Design review of a nanobody against a Sulfurimonas thioredoxin family protein

The target was a thioredoxin family protein from Sulfurimonas. Its site was a largely helical surface where aromatic and aliphatic side chains lay among aspartates and lysines. All structures and binding outcomes here were computed, not measured.

Target sequence: MKFFCKFILLLLTVSSLQAFTWDDYDQFATYMGYERDYNKALAIAKEKNKDLFVLEVSEGCPFCHRLVDTILTKDSVRDYINKKYIKLIINRDTDKNIPKKLMRPFSPVTFIIDAQSGQIIDEVDGWMEEDNYLWHI

Starting nanobody: QVQLQESGGGLVQPGGSLRLSCAASGFTISDYAMSWVRQAPGEGREWVSSIPALSSGTYYADSVKGRFTIARDNVKNTLYLLMDSLKSDDTAVYYCARHRGSHRIVDSWGQGTQVTVSS

The two are predicted to dock like this:
């Protein structure tokens, strides 16, 4: 009874729960408050004396979508990032005028940039398990 | 202004226990990854333990794993290092450190507290 009830409940919760996904990166950026222009984001970060959190993604990137749809959509992660950073998302495939220093042949990439100097002070290359990723930001 | 103040060090016999405290002011301790780092006489600084801001994990150097516990009290805005089964090799000045964004970049250090393990 207890095991069957838990198993039946698990099946019902799986069938009624769907993994959250954004339609595209622009929807994510709009709802989660990500800037889309590097120079504007850097200027805001300088003004507010915050560092710049830069997420670089590409089209057809399953790990980019995994990071965006799960880790970066969590309320606790959003609130933490908002407190410390100005947020920018760049799409390597569709955006123009991406600074050369941010170009990578892989995605996703997360950069932390010192807004006052413009220097990259940390870089997370590719996807990581949630605890490891959160350790780096 | 960011300040970190360690306390709780002292003289202890081998096999003894100590609890170190690091009182933080000027920032909310739960917003930052925090570490303990120690320096023995005549040696470089050695990473001991870390607690990330968002992660549920805690991390330890192999030399202290199973004997030391890092903890954070968000109400008191204080970081702790619980040290058990102390050895003479644990003798060092222990520093509290705040990380900027990555665990590789420390932007604030405490003044340190001396731990001496001797018979």
């Amino acid at each position: 009874m207890k095991f069957f009830c838990k198993f039946i409940l698990l099946l019902l919760t799986v069938s009624s729960l769907q993994a959250f996904t954004w339609d595209d990166y622009d929807q994510f950026a709009t709802y989660m408050g990500y800037e889309r222009d590097y120079n504007k984001a850097l200027a805001i970060a300088k003004e507010k004396n915050k560092d710049l959190f830069v997420l670089e993604v590409s089209e057809g990137c399953p790990f980019c979508h995994r990071l965006v749809d799960t880790i970066l959509t969590k309320d606790s992660v959003r609130d933490y990032i908002n407190k410390k950073y100005i947020k920018l998302i760049i799409n390597r495939d569709t955006d123009k005028n991406i600074p050369k220093k941010l170009m990578r042949p892989f995605s996703p990439v997360t950069f932390i940039i010192d807004a006052q100097s413009g220097q990259i002070i940390d870089e997370v290359d590719g996807w990581m398990e949630e605890d490891n990723y959160l350790w780096h930001i | 202004q960011v300040q970190l103040q360690e306390s709780g060090g002292g003289l202890v016999q081998p096999g003894g226990s100590l609890r170190l405290s690091c009182a933080a002011s000027g920032f909310t301790i739960s917003d930052y990854a925090m570490s303990w780092v120690r320096q023995a006489p005549g040696e470089g600084r050695e990473w001991v333990s870390s607690i990330p801001a968002l992660s549920s994990g805690t991390y330890y150097a192999d030399s202290v794993k199973g004997r030391f516990t890092i903890a954070r009290d968000n109400v008191k805005n204080t970081l702790y290092l619980l040290m058990d089964s102390l050895k003479s090799d644990d003798t060092a000045v222990y520093y509290c450190a705040r990380h900027r964004g990555s665990h590789r970049i420390v932007d604030s250090w405490g003044q340190g507290t001396q731990v001496t393990v001797s018979s």

Numbering runs sequentially along each chain, not by an antibody scheme. Initially, the binder's CDR1 loop met target Lys83 and Lys84, CDR2 covered target Tyr80 and Leu134, and CDR3 reached target Ile121 and Asp122. All three touched target Trp135. Every mutation was made in the parent sequence, meaning the best binder design so far.

Variant 1. Ser102 to Gly removed a CDR3 side chain that touched and hydrogen-bonded to target Asp122. The binder was predicted to outperform the parent sequence, and the mutation was kept. Gly102 only grazed target Tyr85, Asp122, Trp135, His136 and Ile137, so the benefit may have come from less crowding or a freer backbone.

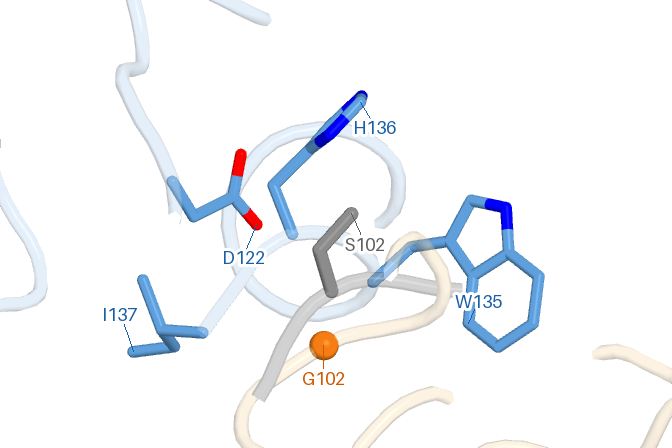
Ser102 to Gly, with the old side chain gray, the new residue orange, and target Asp122, Trp135, His136 and Ile137 blue. Here and below, any dashes link polar atoms that lie close in one sampled model; the text follows the consensus of the predictions, so the two can differ.

Variant 2. Leu54 to Ile and Gly57 to Ser in CDR2 accompanied His103 to Pro in CDR3. Leu54 had rested on target Tyr80 and Leu134, His103 on target Trp135 and His136, and Gly57 had no steady partner. The predicted outcome was an improvement, and all three were carried forward. Ile54 also reached target Val77, Ser57 hydrogen-bonded to target Asp131, and Pro103 kept the histidine's partners. Binder Ser55 gained a hydrogen bond to the backbone of target Asp131, binder His99 met target Trp135, and a backbone hydrogen bond to target Lys84 passed from binder Asp31 to Arg100. Fuller packing, added hydrogen bonds and a stiffer loop could each have helped.

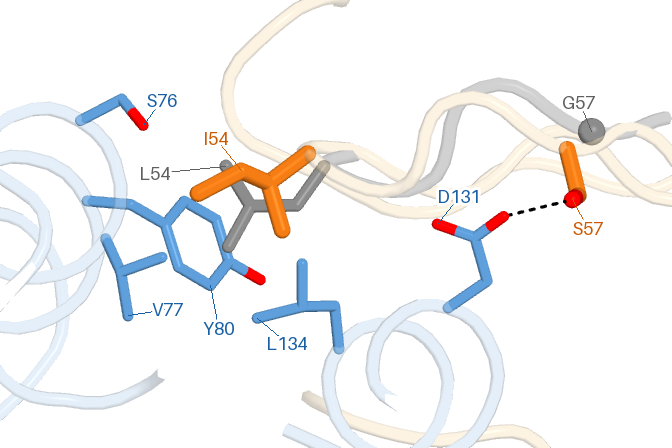
Leu54 to Ile and Gly57 to Ser, with target Val77, Tyr80, Asp131 and Leu134.

Variant 3. Pro103 to Glu replaced the ring lying against target Trp135 and His136. When it was introduced, predicted binding declined sharply. No reliable pose emerged. Glutamate probably loosened the loop while bringing negative charge to an aromatic patch near target Asp122.

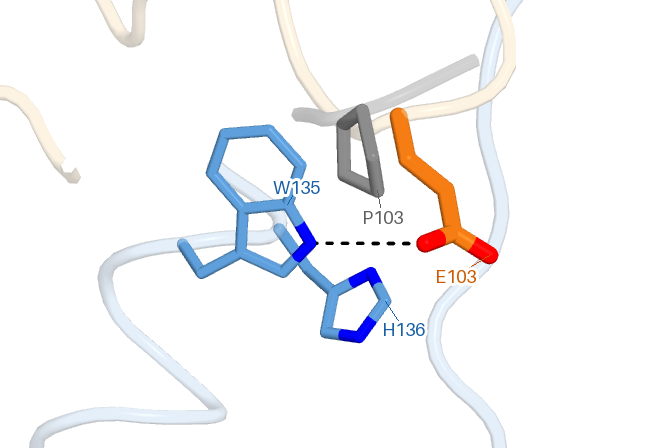
Pro103 to Glu, with target Trp135 and His136.

Variant 4. Ile54 to Leu, Pro103 to His and Ile105 to Val altered residues that touched, respectively, the target's Val77, Tyr80 and Leu134 patch, its Trp135 and His136, and its Ile121. In the model, this looked like a far worse binder than the parent sequence. Leu54 lost target Val77, Val105 scarcely reached target Ile121, and binder Ser55 and Ser56 lost hydrogen bonds to target Asp131. A new hydrogen bond from His103 to target Trp135 apparently could not compensate.

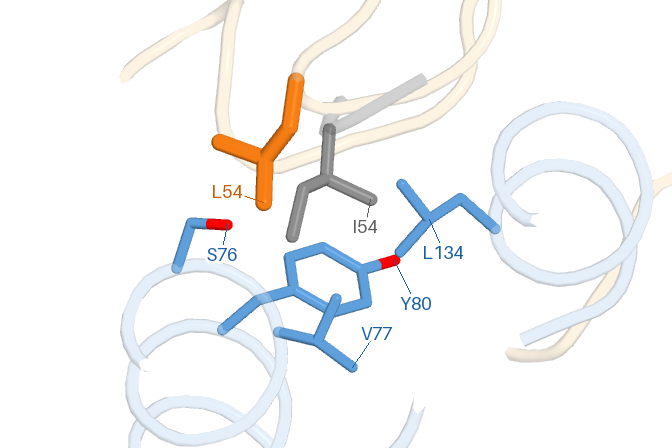
Ile54 to Leu, with target Ser76, Val77, Tyr80 and Leu134.

Variant 5. Ser35 to Arg enlarged a CDR1 residue that brushed target Trp135. Taken alone, it was predicted to make binding far weaker. The binder could not be placed with confidence, perhaps because a long, charged side chain had no room beside the tryptophan.

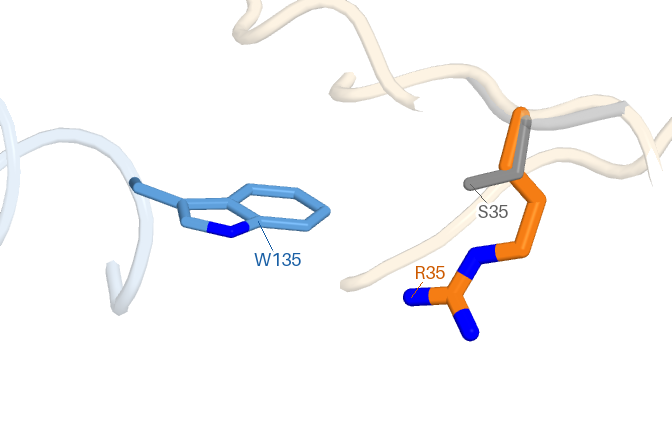
Ser35 to Arg, overlaid on the parent's pose beside target Trp135.

Variant 6. Ile54 to Gly came with Gly102 to Ser and Pro103 to His. Ile54 had covered target Val77, Tyr80 and Leu134, while Pro103 lay on target Trp135 and His136, which Gly102 grazed. The binder was predicted to underperform the parent sequence badly and had no dependable pose. Stripping a hydrophobic side chain while undoing the CDR3 mutations may have weakened both loops' hold.

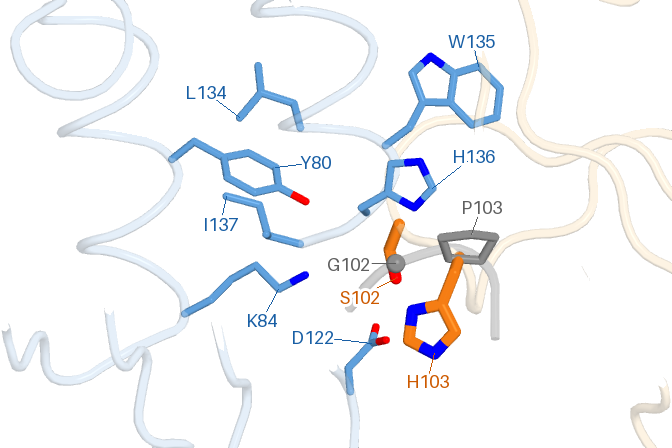
Pro103 to His and Gly102 to Ser, with target Asp122, Trp135, His136 and Ile137.

Variant 7. Ile29 to Phe in CDR1 was paired with Arg104 to Trp in CDR3. Ile29 had no steady target contact, and Arg104 formed a salt bridge with target Asp122. The computed outcome for engagement was an improvement, and both entered the parent sequence. Trp104 hydrogen-bonded to target Asp122 and lay against it and His136, while binder Asp31 regained its backbone hydrogen bond to target Lys84. The indole plausibly helped by combining a hydrogen-bond donor with a broad face. Phe29 made no steady contact, though an indirect contribution remained possible.

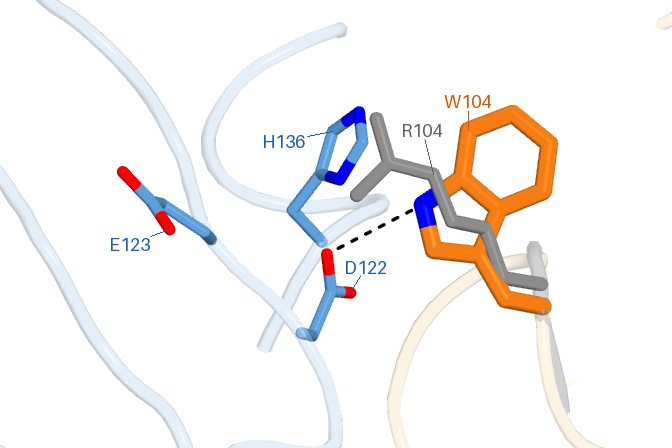
Arg104 to Trp, with target Asp122, Glu123 and His136.

Variant 8. His99 to Gln and Gly101 to Lys changed CDR3, where His99 leaned on target Trp135 and Gly101 skimmed target Lys84, Tyr85, Trp135 and Ile137. With both introduced, modelled binding declined steeply, leaving no trustworthy pose. Losing the histidine ring, or forcing a lysine in near target Lys84, could have been responsible.

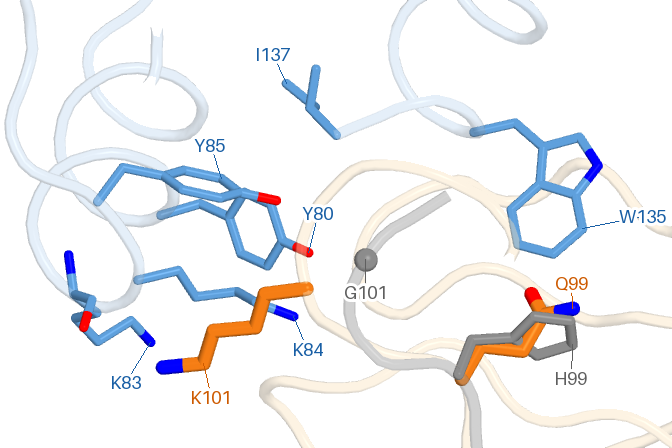
Gly101 to Lys and His99 to Gln, overlaid on the parent's pose near target Lys84, Tyr85 and Trp135.

Variant 9. Pro103 to His restored the starting residue at the contact with target Trp135 and His136. The variant looked like a much worse binder in the prediction, and its placement was uncertain. This isolated proline's value in the current parent. Since histidine had reached the same partners earlier, proline's advantage probably lay in shaping the backbone.

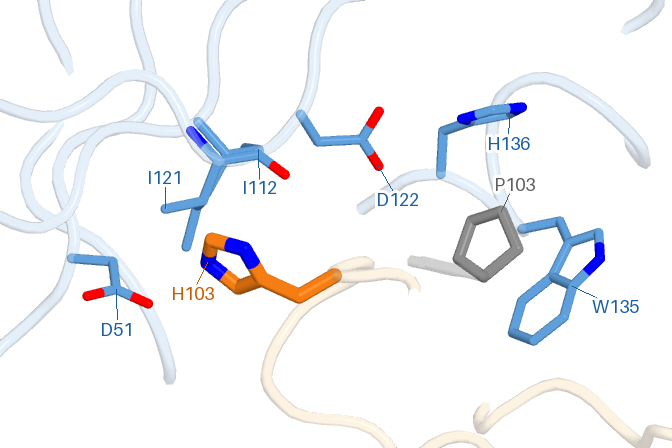
Pro103 to His, overlaid on the parent's pose near target Asp122, Trp135 and His136.

Variant 10. Ser57 to Val, His99 to Arg and Arg100 to Gln were combined. Ser57 had hydrogen-bonded to target Asp131, His99 touched target Trp135, and Arg100 formed salt bridges with target Asp51 and Asp114. Together they were predicted to make binding far less tight. No convincing pose resulted. Each removed chemistry suited to its partner (a hydroxyl, a ring, a positive charge), so none could be singled out.

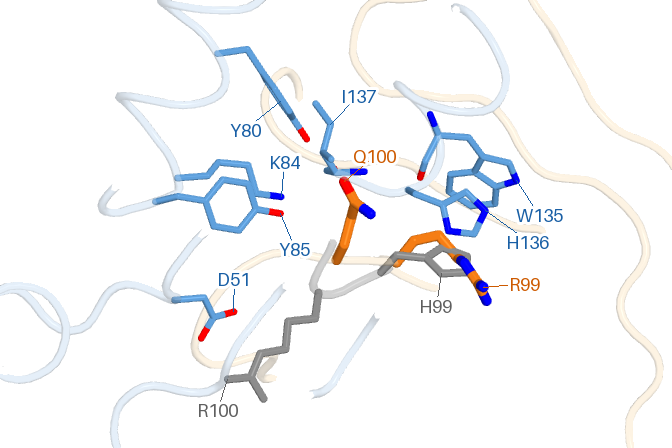
Arg100 to Gln and His99 to Arg, overlaid on the parent's pose near target Asp51, Lys84 and Trp135.

Variant 11. Ser57 to Met and Gly102 to Gln enlarged a hydrogen-bonding partner of target Asp131 and the glycine skimming target Asp122 and Trp135 through Ile137. The binder was computed to fall far short of the parent sequence, with no settled pose. The missing hydroxyl or crowding under CDR3 may have explained this.

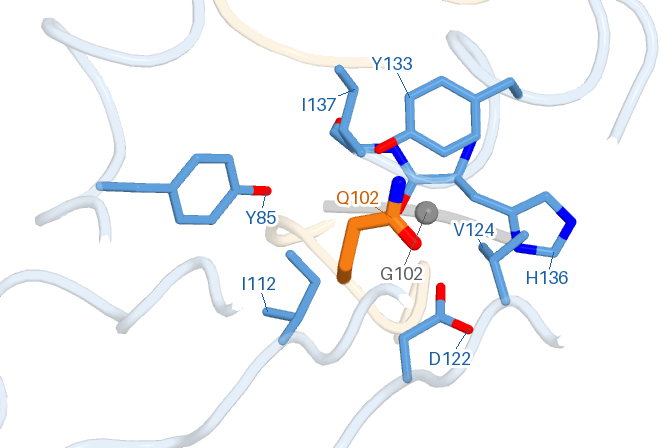
Gly102 to Gln, overlaid on the parent's pose near target Asp122, His136 and Ile137.

Variant 12. Asp31 to Asn, Tyr59 to Arg and Ile105 to Leu spanned all three loops. Asp31 had formed a salt bridge with target Lys83, Tyr59 touched target Trp135, and Ile105 touched target Ile121. The predicted outcome was a large loss. The binder sat differently, with Arg59 against target Trp135 and hydrogen-bonded to target Asn132, while Asn31 and Leu105 had no steady partners. The new bond seemingly did not repay the lost charge pairing and packing.

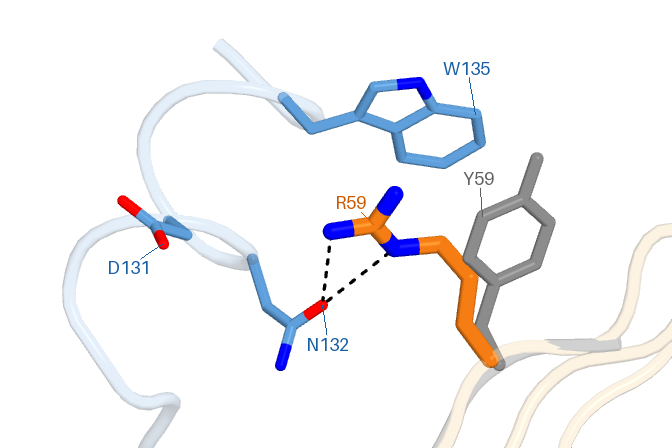
Tyr59 to Arg, with the old binder overlaid on the new pose near target Asp131, Asn132 and Trp135.

Variant 13. Ser57 to Ala and Gly102 to Phe changed the serine bonded to target Asp131 and the glycine beside target Asp122 and His136. On their introduction, predicted binding dropped greatly, and no pose was reliable. Alanine could not supply the side-chain hydrogen bond, and phenylalanine probably needed more room than was available.

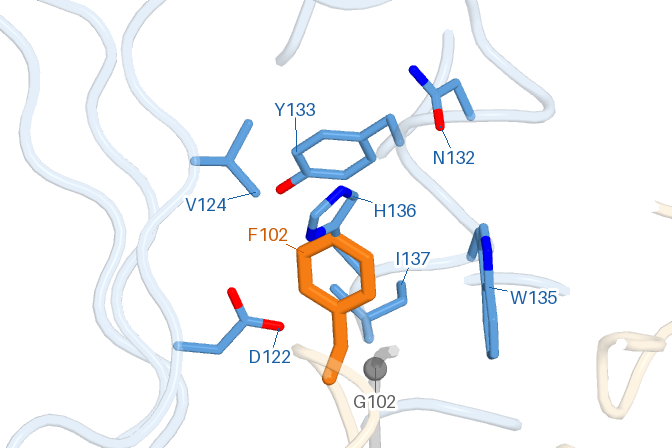
Gly102 to Phe, overlaid on the parent's pose near target Asp122, Val124, Tyr133 and His136.

Variant 14. Ser50 to Arg and Ser56 to Met in CDR2 joined Arg100 to Leu. Ser50 had touched target Trp135, Ser56 hydrogen-bonded to target Asp131, and Arg100 paired with target Asp51 and Asp114. As modelled, the variant looked like a far poorer binder and could not be positioned confidently. Bulk beside the tryptophan and lost polar bonds were both plausible causes.

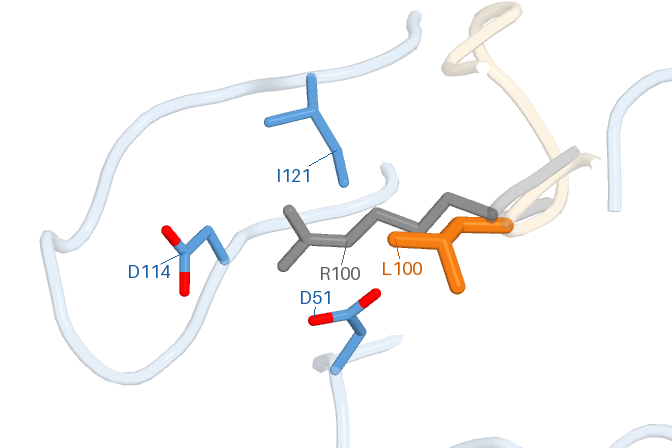
Arg100 to Leu, overlaid on the parent's pose near target Asp51, Asp114 and Ile121.

Variant 15. Ser55 to Phe, Tyr59 to Val and Pro103 to Leu were made together. Ser55 had hydrogen-bonded to the backbone of target Asp131, and the other two lay against target Trp135. This variant was expected to bind much less tightly than the parent sequence. Without a credible pose, contacts could not explain the loss, though a hydrogen-bond donor, an aromatic ring and a backbone restraint were all gone.

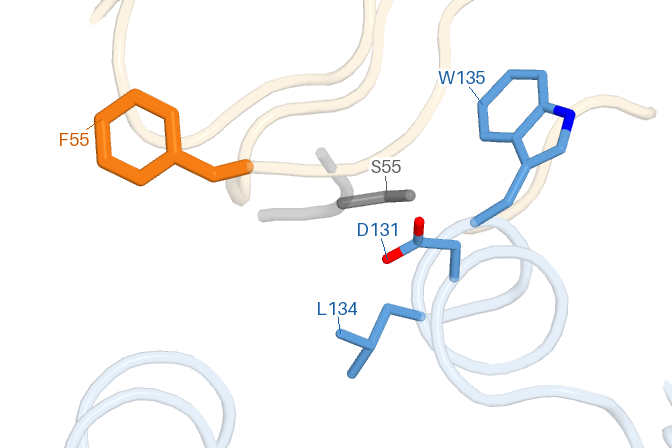
Ser55 to Phe, overlaid on the parent's pose near target Asp131, Leu134 and Trp135.

The best design was variant 7, predicted to bind far better than the start, with moderate confidence in its interface. It carried Ile29 to Phe, Leu54 to Ile, Gly57 to Ser, Ser102 to Gly, His103 to Pro and Arg104 to Trp.

Final sequence: QVQLQESGGGLVQPGGSLRLSCAASGFTFSDYAMSWVRQAPGEGREWVSSIPAISSSTYYADSVKGRFTIARDNVKNTLYLLMDSLKSDDTAVYYCARHRGGPWIVDSWGQGTQVTVSS

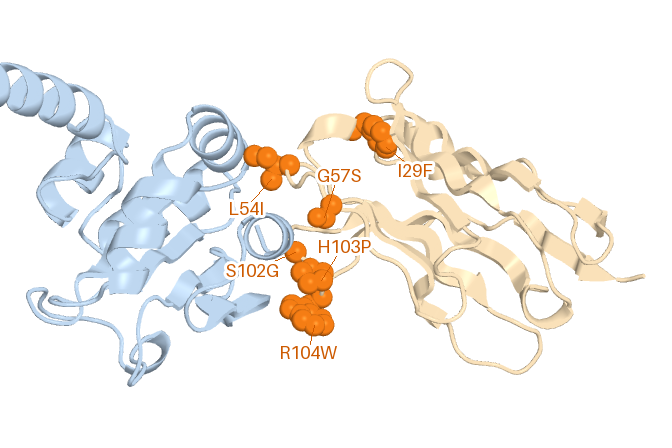
The final complex, with the target pale blue, the binder pale orange and side chains that differ from the start as orange spheres.

The predictions favored surrounding target Trp135 with small or ring-bearing binder residues: Ala33, Ser50, Pro52, Tyr59, His99 and Pro103. Single mutations gave the clearest support for a rigid proline at binder position 103, glycine at 102, and serine over arginine at 35.

The other preferences rested on combined mutations and modelled contacts. They favored a branched hydrophobic Ile54 against target Val77, Tyr80 and Leu134, and serine hydroxyls at 55 through 57 for target Asp131. They also favored an acidic Asp31 for target Lys83, a basic Arg100 for target Asp51 and Asp114, an aromatic donor like Trp104 for target Asp122 and His136, and Ile105 against target Ile121. The predictions disfavored variants that added bulk at binder positions 101 or 102, put arginine beside target Trp135, replaced binder Pro103, or gave up those serine hydrogen bonds or the salt bridges of binder Asp31 and Arg100.